Researcher: The target is the cytoplasmic chaperone TorD from Sphingomonas, possibly a single domain of it: MEQLSPTDALREAISRVGSQSAMGRLVGVTQAAVWGWLKLNKPLPAEHVLLVERETGIPKEVLRPDIYPDDSATPRASLEPAR

The starting nanobody, numbered sequentially along its chain, is: DVQLVESGGGLVQPGGSLRLSCAASGDKLEDYVNGWYRQAPGKQRELVATILLSGTINYADSVKGRFTISRDNAKNTVYLQMNSLRPEDTAVYYCNAWPARRSLPLGNYWGQGTLVTVSS

A model of the two together, with the target as the first chain:
């Protein structure tokens, strides 16, 4: 079963936000910084993960699986902030 | 589950306007990231506009200033107002809804599409 890589999750997040420039405005960096993440196949930086999850709906476990383990089988209150 | 139905497509002359509607049933669109996408023949589907969960709106550069996305929560409907239409805007337009989810795999909901043809 194929999963989105963290870089592909970043690309999807940027697509939902609209553009690299729009992502930069959302998370408080330049468009060039966002481009640099993609150029180097980096995931979304850790400090932006919760905001991007909140705004785009892409789970933090997909954006940064190295930081947030997948607990999709757990039927309990979300670790997500209130909407 | 949410079901999405687009309408409002048609044939229009360059410079004309159309308003697309995406009516949702089964759930409230305000709990989703909503977007309009389009696919021209032989091309990949591309983002046109999106409304984020906070209500922040973003547009593709190619439509900025000409298209307006909006949502009427009382009617559970997302709109795309398209002005100053050009032949290159010809495509099937799809709305989608991305739920706020905590689980994998990522899922979203798409409508069936509505055709917009811009031609003299």
């Amino acid at each position: 079963m194929e999963q989105l890589s963290p870089t592909d999750a970043l690309r999807e997040a940027i697509s939902r936000v609209g553009s690299q420039s729009a992502m930069g405005r959302l998370v408080g960096v330049t468009q060039a910084a966002v481009w640099g993440w993609l150029k180097l196949n980096k995931p979304l930086p850790a400090e932006h993960v919760l905001l991007v999850e909140r705004e785009t709906g892409i789970p933090k476990e997909v954006l940064r699986p190295d930081i947030y383990p997948d607990d999709s089988a757990t039927p309990r209150a979300s670790l997500e902030p209130a909407r | 589950d949410v079901q999405l139905v687009e309408s409002g497509g048609g044939l229009v002359q360059p410079g004309g306007s159309l308003r697309l509607s995406c009516a949702a049933s089964g759930d409230k669109l305000e709990d989703y990231v909503n977007g309009w996408y389009r696919q021209a023949p032989g091309k990949q589907r591309e983002l046109v506009a999106t409304i984020l969960l906070s209500g922040t709106i973003n547009y593709a550069d190619s439509v900025k200033g000409r298209f307006t996305i909006s949502r009427d929560n009382a009617k559970n409907t997302v709109y795309l107002q398209m002005n100053s239409l050009r032949p290159e805007d010809t495509a099937v337009y799809y709305c989608n809804a991305w739920p706020a989810r905590r689980s994998l795999p990522l899922g979203n909901y798409w409508g069936q599409g509505t055709l917009v043809t811009v031609s003299s």

Modeller: All structures here, and all verdicts on whether a mutation helps or harms binding, are computed rather than measured.

Researcher: What does L53→A + W98→Y do to the nanobody?

Modeller: Predicted binding is weaker, and the model cannot place the variant reliably. In CDR2, L53 lay against the target's E55 and T56, while W98 in CDR3 covered its E12 and R16. Both replacements are smaller, so lost packing is plausible at either site.

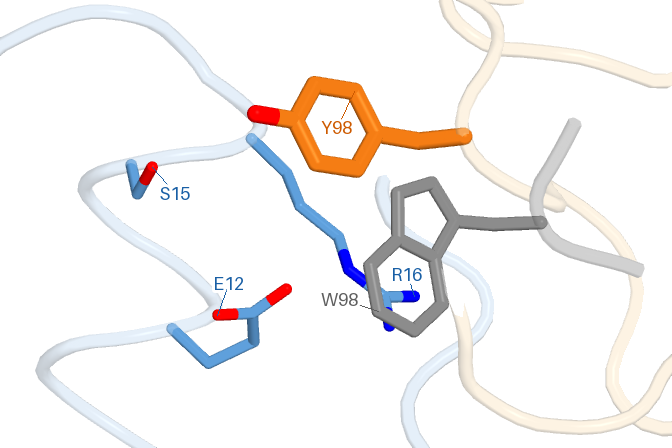
W98→Y near target E12, S15 and R16, with the old side chain gray, the new one orange and target residues blue. The close-ups each come from a single predicted structure, whose polar contacts are dashed; the text follows the consensus of the predictions, so the two can differ.

Researcher: And D31→R + W98→F?

Modeller: The pair is predicted to be neutral. Position 31 in CDR1 makes no lasting contact with either charge. F98 gives up target E12 but still rests on R16, so a smaller ring seems tolerable. The starting sequence remains the working design.

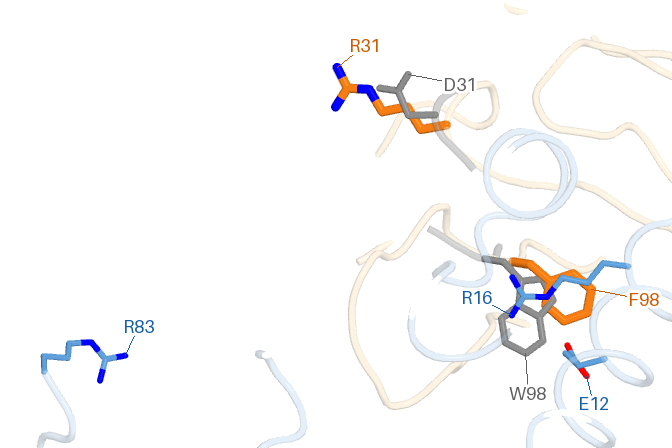
W98→F and D31→R with target E12, R16 and R83.

Researcher: What about E30→S, also in CDR1?

Modeller: Predicted affinity is essentially unchanged, and the mutation is not kept. Neither side chain engages the target consistently.

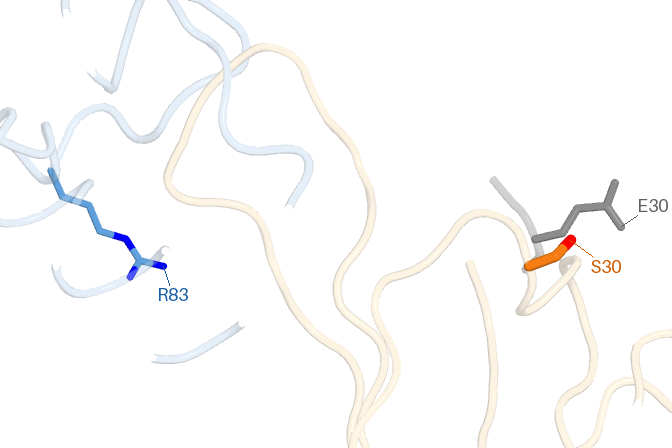
E30→S with target R83.

Researcher: How does T56→I + W98→F + P99→V fare?

Modeller: Predicted binding is much stronger, and this becomes the working design. F98 now packs against target R16 and I58, trading the acidic E12 for a hydrophobic partner. The binder's I56 only brushes target L26 and E55, and V99 loses proline's faint contact with G57. Since W98→F also appeared in a neutral variant, it may need the other mutations; these small contact changes don't fully explain the gain.

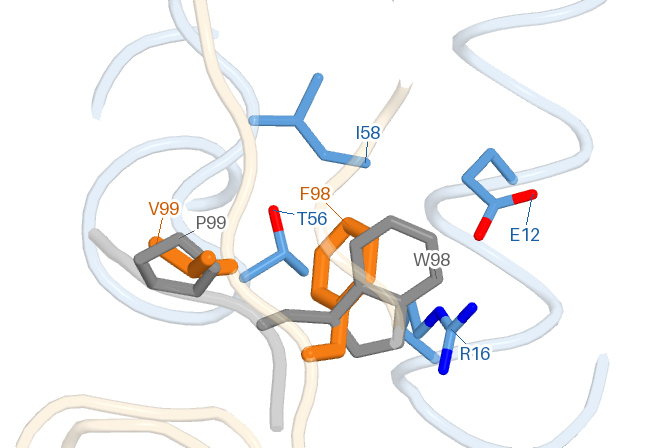
W98→F and P99→V with target E12, R16, T56 and I58.

Researcher: What happens with L52→Y + F98→W?

Modeller: It is predicted to destabilize the complex severely, leaving no dependable binding arrangement. L52 in CDR2 sat against target V17 and E55, where tyrosine may be too bulky. Restoring tryptophan could also disturb F98's fit against I58.

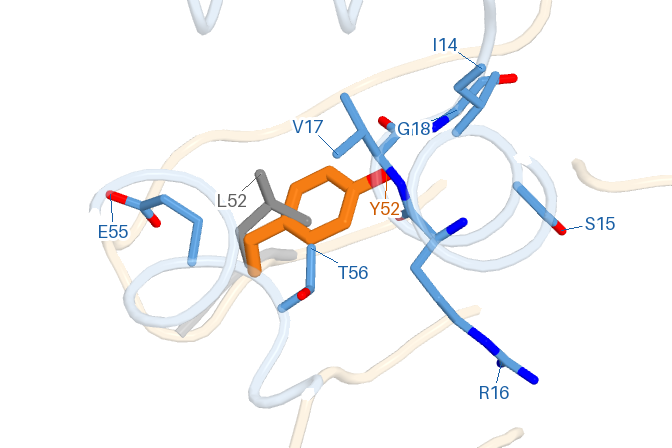
L52→Y, overlaid on the earlier pose, near target V17, E55 and T56.

Researcher: And T50→I + L52→D?

Modeller: The modelled interaction gets much weaker, with no settled orientation. Isoleucine lacks the hydroxyl that T50 uses to hydrogen-bond to the backbone of target R16. Aspartate puts a negative charge beside the target's hydrophobic V17 and acidic E55. Either could be costly.

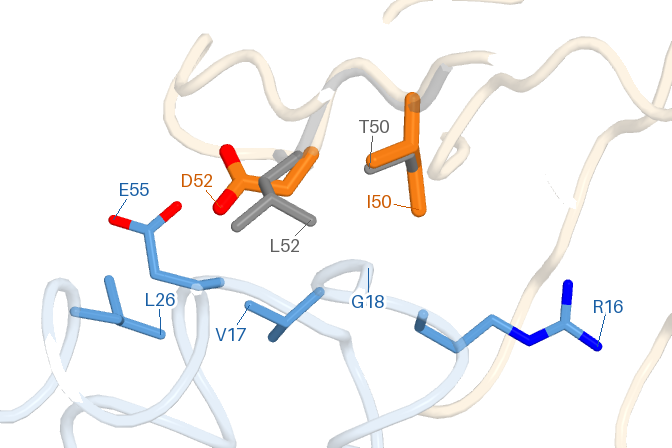
L52→D and T50→I, overlaid on the earlier pose, near target R16, V17 and E55.

Researcher: What comes of N96→D + R101→W?

Modeller: Predicted affinity is lower. D96 turns a hydrogen bond with target R16 into a salt bridge, and W101, like the arginine, only grazes the target. Elsewhere in CDR3, however, R102 loses its salt bridge to target D70 and approaches the positive K60, while L104 leaves target L4. Those shifts may outweigh the new charge pair.

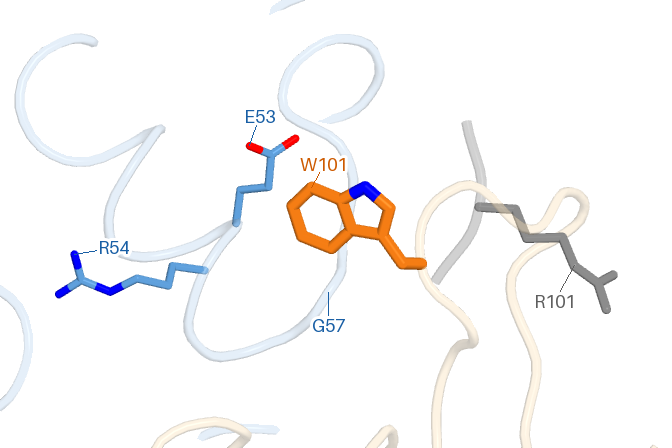
R101→W near target E53, R54 and G57, with the old binder overlaid on the new pose.

Researcher: How about N58→Q + P105→L + L106→N?

Modeller: These are predicted to be strongly deleterious. The longer Q58 keeps target A22 and R25 but loses the hydrogen bond to V17's backbone, and the binder's T50 loses its bond to R16's. Polar N106 abandons leucine's packing on target L4 and E12; position 105 stays out of contact. New links from the binder's Y59 and D61 to R25, and from I56 to E55, apparently don't compensate.

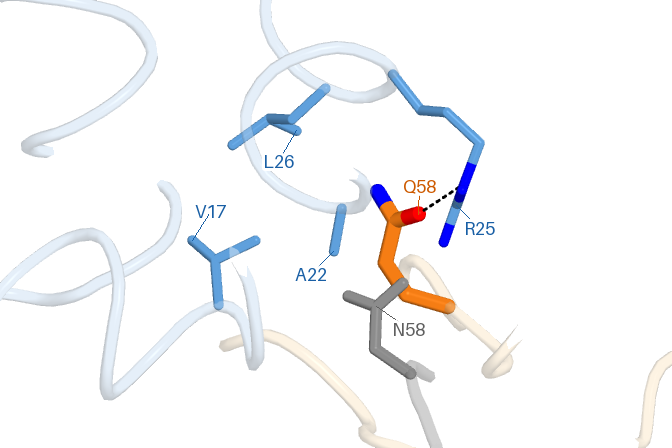
N58→Q with target V17, A22, R25 and L26.

Researcher: What does L53→Q + R102→L + L104→I give?

Modeller: Predicted binding is far weaker, and the placement is uncertain. Leucine cannot reproduce R102's salt bridge with target D70. Glutamine makes the contact with target E55 and T56 more polar, and isoleucine reshapes a side chain that lay along the target's N-terminus. Their separate effects are unresolved.

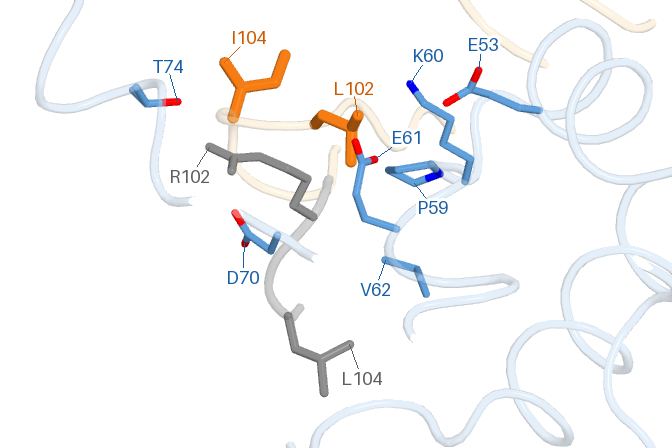
R102→L and L104→I, overlaid on the earlier pose, with target P59, V62 and D70.

Researcher: And S54→Y + I56→L + R102→Y?

Modeller: Predicted affinity falls sharply, without a trustworthy pose. S54 hydrogen-bonded to target E55 through both backbone and side chain, a close fit that tyrosine probably cannot copy. The charge facing target D70 also disappears, whereas the binder's I56 had little contact to lose.

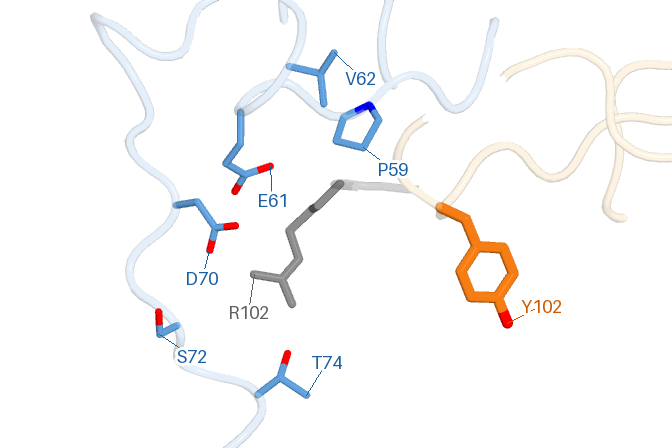
R102→Y, overlaid on the earlier pose, near target P59, E61 and D70.

Researcher: What about L53→Y + N96→F?

Modeller: The modelled interaction gets much weaker, and no clear docking emerges. F96 cannot make asparagine's hydrogen bond to target R16, and a ring at 53 may strain the backbone hydrogen bond with target E55.

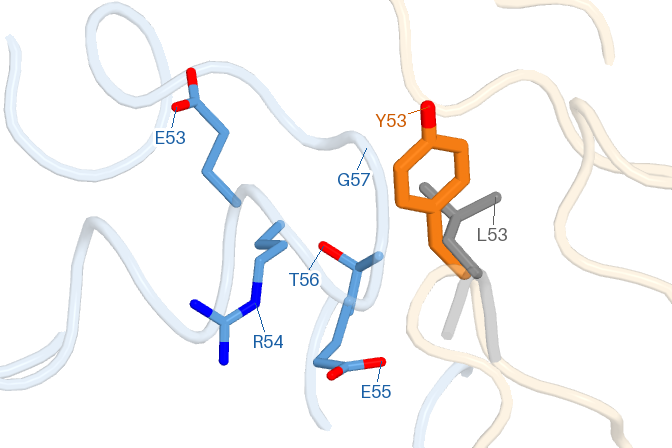
L53→Y, overlaid on the earlier pose, beside target R54, E55 and T56.

Researcher: How does L53→I + F98→W + R101→N compare?

Modeller: It is predicted to destabilize the complex. I53 keeps its hold on target E55 but loses T56, W98 keeps R16 but loses I58, and N101 stays peripheral. The binder's R102 again parts from D70, and L106 from L4. Because a pose survives with W98, tyrosine looks the likelier reason none did with L52→Y + F98→W.

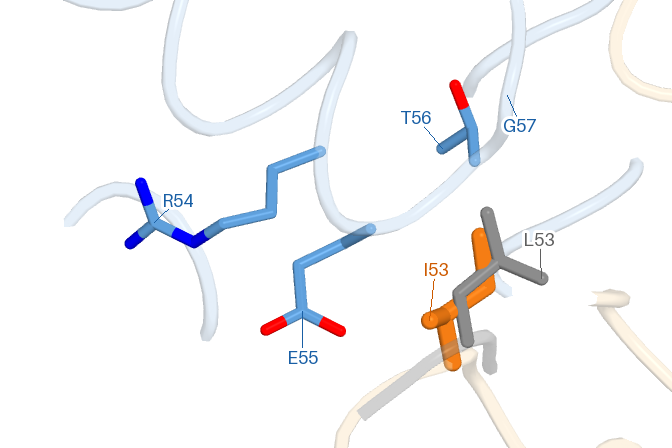
L53→I with target R54, E55, T56 and G57.

Researcher: What is the effect of A100→F + L104→Y?

Modeller: Predicted binding is stronger, so both enter the working design. Alanine touched target G57 and I58; phenylalanine spreads over I58, P59 and V62, a nonpolar patch suited to a ring. The binder's I56 also settles against E55. Y104 lets go of the target's N-terminus, as does L106, so F100 is the likelier contributor, though it is not tested alone.

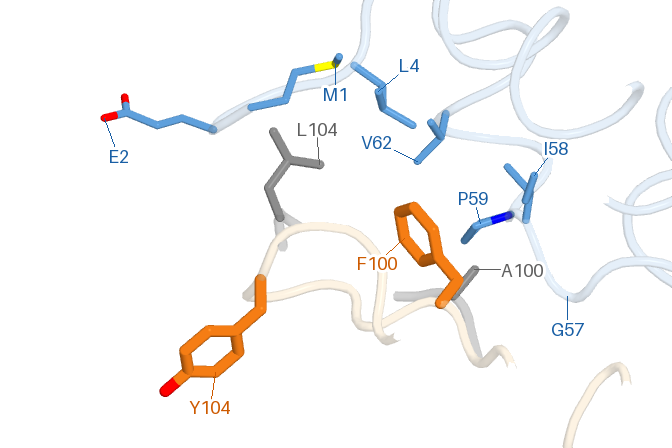
A100→F and L104→Y with target L4, I58, P59 and V62.

Researcher: And V33→L + I56→L?

Modeller: This pair is predicted to be deleterious. L33 in CDR1 keeps target T56 and reaches R16, but the binder's L56 loosens from E55 and F98 loses target I58. The larger residue at 33 may nudge that ring aside.

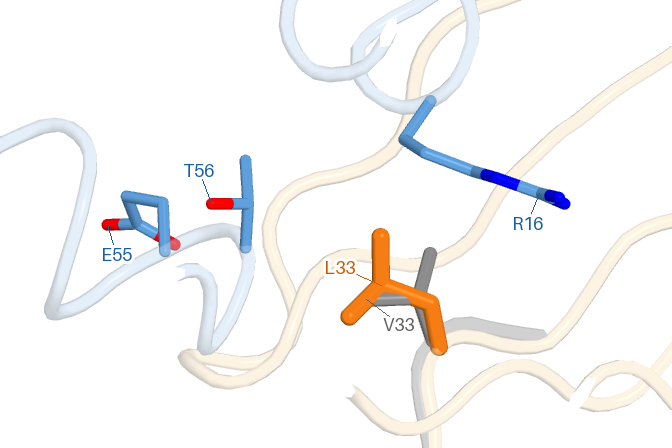
V33→L with target R16, E55 and T56.

Researcher: What does N108→D do by itself?

Modeller: It is predicted to stabilize the complex and joins the working design. This CDR3 residue's hydrogen bond with target R16 becomes a salt bridge. The added attraction seems to outweigh both the nearby negative charge of target E12 and the loss of the binder N96's hydrogen bond to R16.

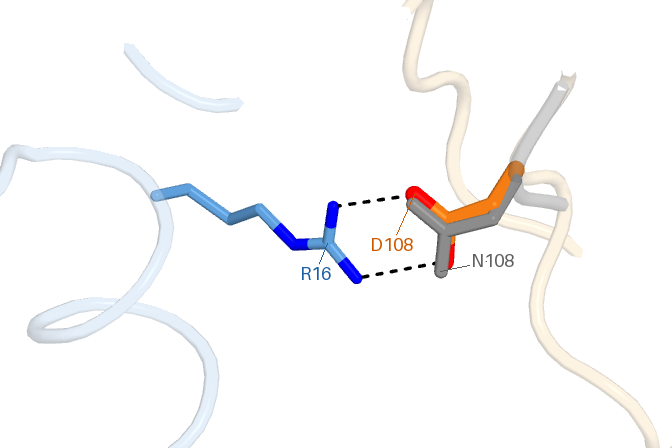
N108→D with target R16.

Researcher: And N96→R?

Modeller: Predicted affinity is far lower, with no reliable placement. N96 only skimmed target R16, but arginine there probably crowds and repels it, and may compete for the binder's D108.

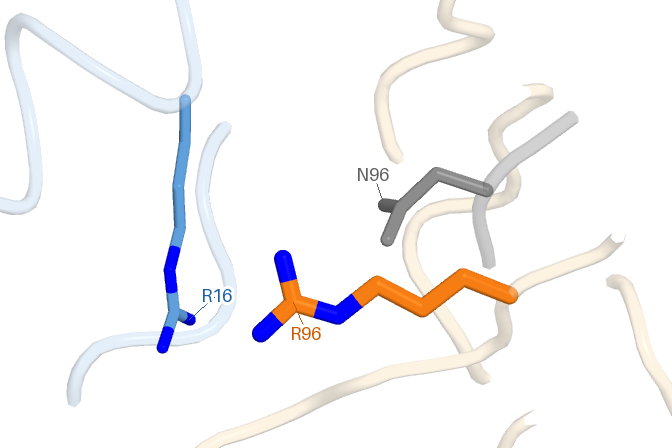
N96→R with target R16.

Researcher: What about L52→R + Y104→T + D108→N?

Modeller: The modelled interaction gets much weaker and the pose is undefined. N108 forfeits the salt bridge to target R16, and R52 puts a long, charged side chain where leucine packed on V17, although E55 is nearby. Y104 had no stable contact to lose.

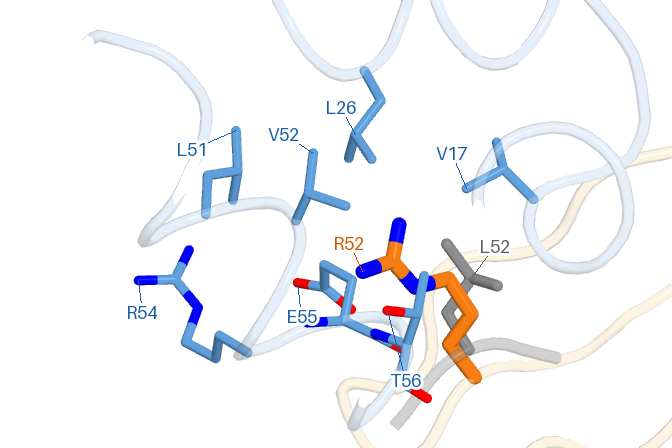
L52→R, overlaid on the earlier pose, near target V17, L26 and E55.

Researcher: How does F98→G + S103→G + Y104→L turn out?

Modeller: It is predicted to be highly deleterious. Glycine removes the ring that covered target R16 and I58, leaving just a glancing contact with R16. Positions 103 and 104 contribute little contact before or after, so the missing ring is the likely cause, perhaps along with a floppier loop.

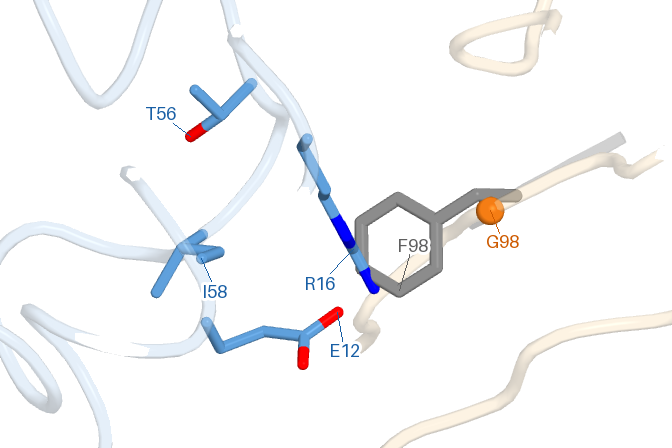
F98→G with target E12, R16, T56 and I58.

Researcher: Which design is best overall?

Modeller: The one carrying T56→I + W98→F + P99→V + A100→F + L104→Y + N108→D. Its predicted binding is much stronger than at the start, and its interface is modelled with confidence.

Its sequence is: DVQLVESGGGLVQPGGSLRLSCAASGDKLEDYVNGWYRQAPGKQRELVATILLSGIINYADSVKGRFTISRDNAKNTVYLQMNSLRPEDTAVYYCNAFVFRRSYPLGDYWGQGTLVTVSS

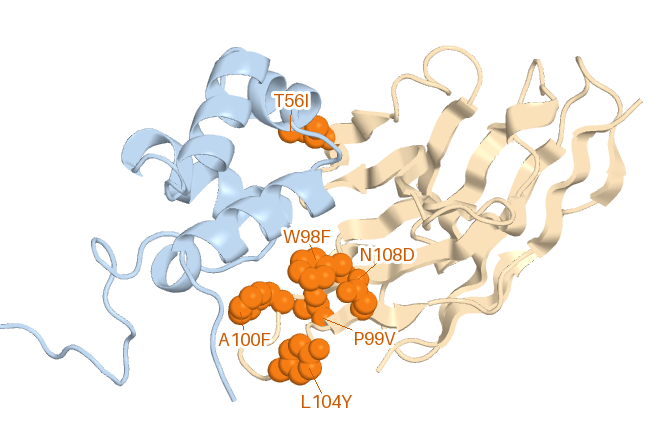
The final complex, with the target pale blue, the binder pale orange and side chains that differ from the start as orange spheres.

Researcher: What does this target want from a binder?

Modeller: The predictions favor phenylalanines at binder positions 98 and 100, covering target R16 and the I58, P59 and V62 patch. They also favor complementary charges: D108 against target R16 and R102 against target D70.

In CDR2, they favor keeping leucines at 52 and 53 against target V17, E55 and T56, and small polar residues for hydrogen bonds: T50 to the R16 backbone, S54 to E55 and N58 to the V17 backbone. Most of that evidence comes from combined mutations, so individual roles are inferred.

Avoid arginine at binder position 96, and be wary of rings or charges at 52 to 54, removing the ring at 98, or CDR3 changes that pull R102 off target D70. Binder positions 30 and 31 appear to offer little.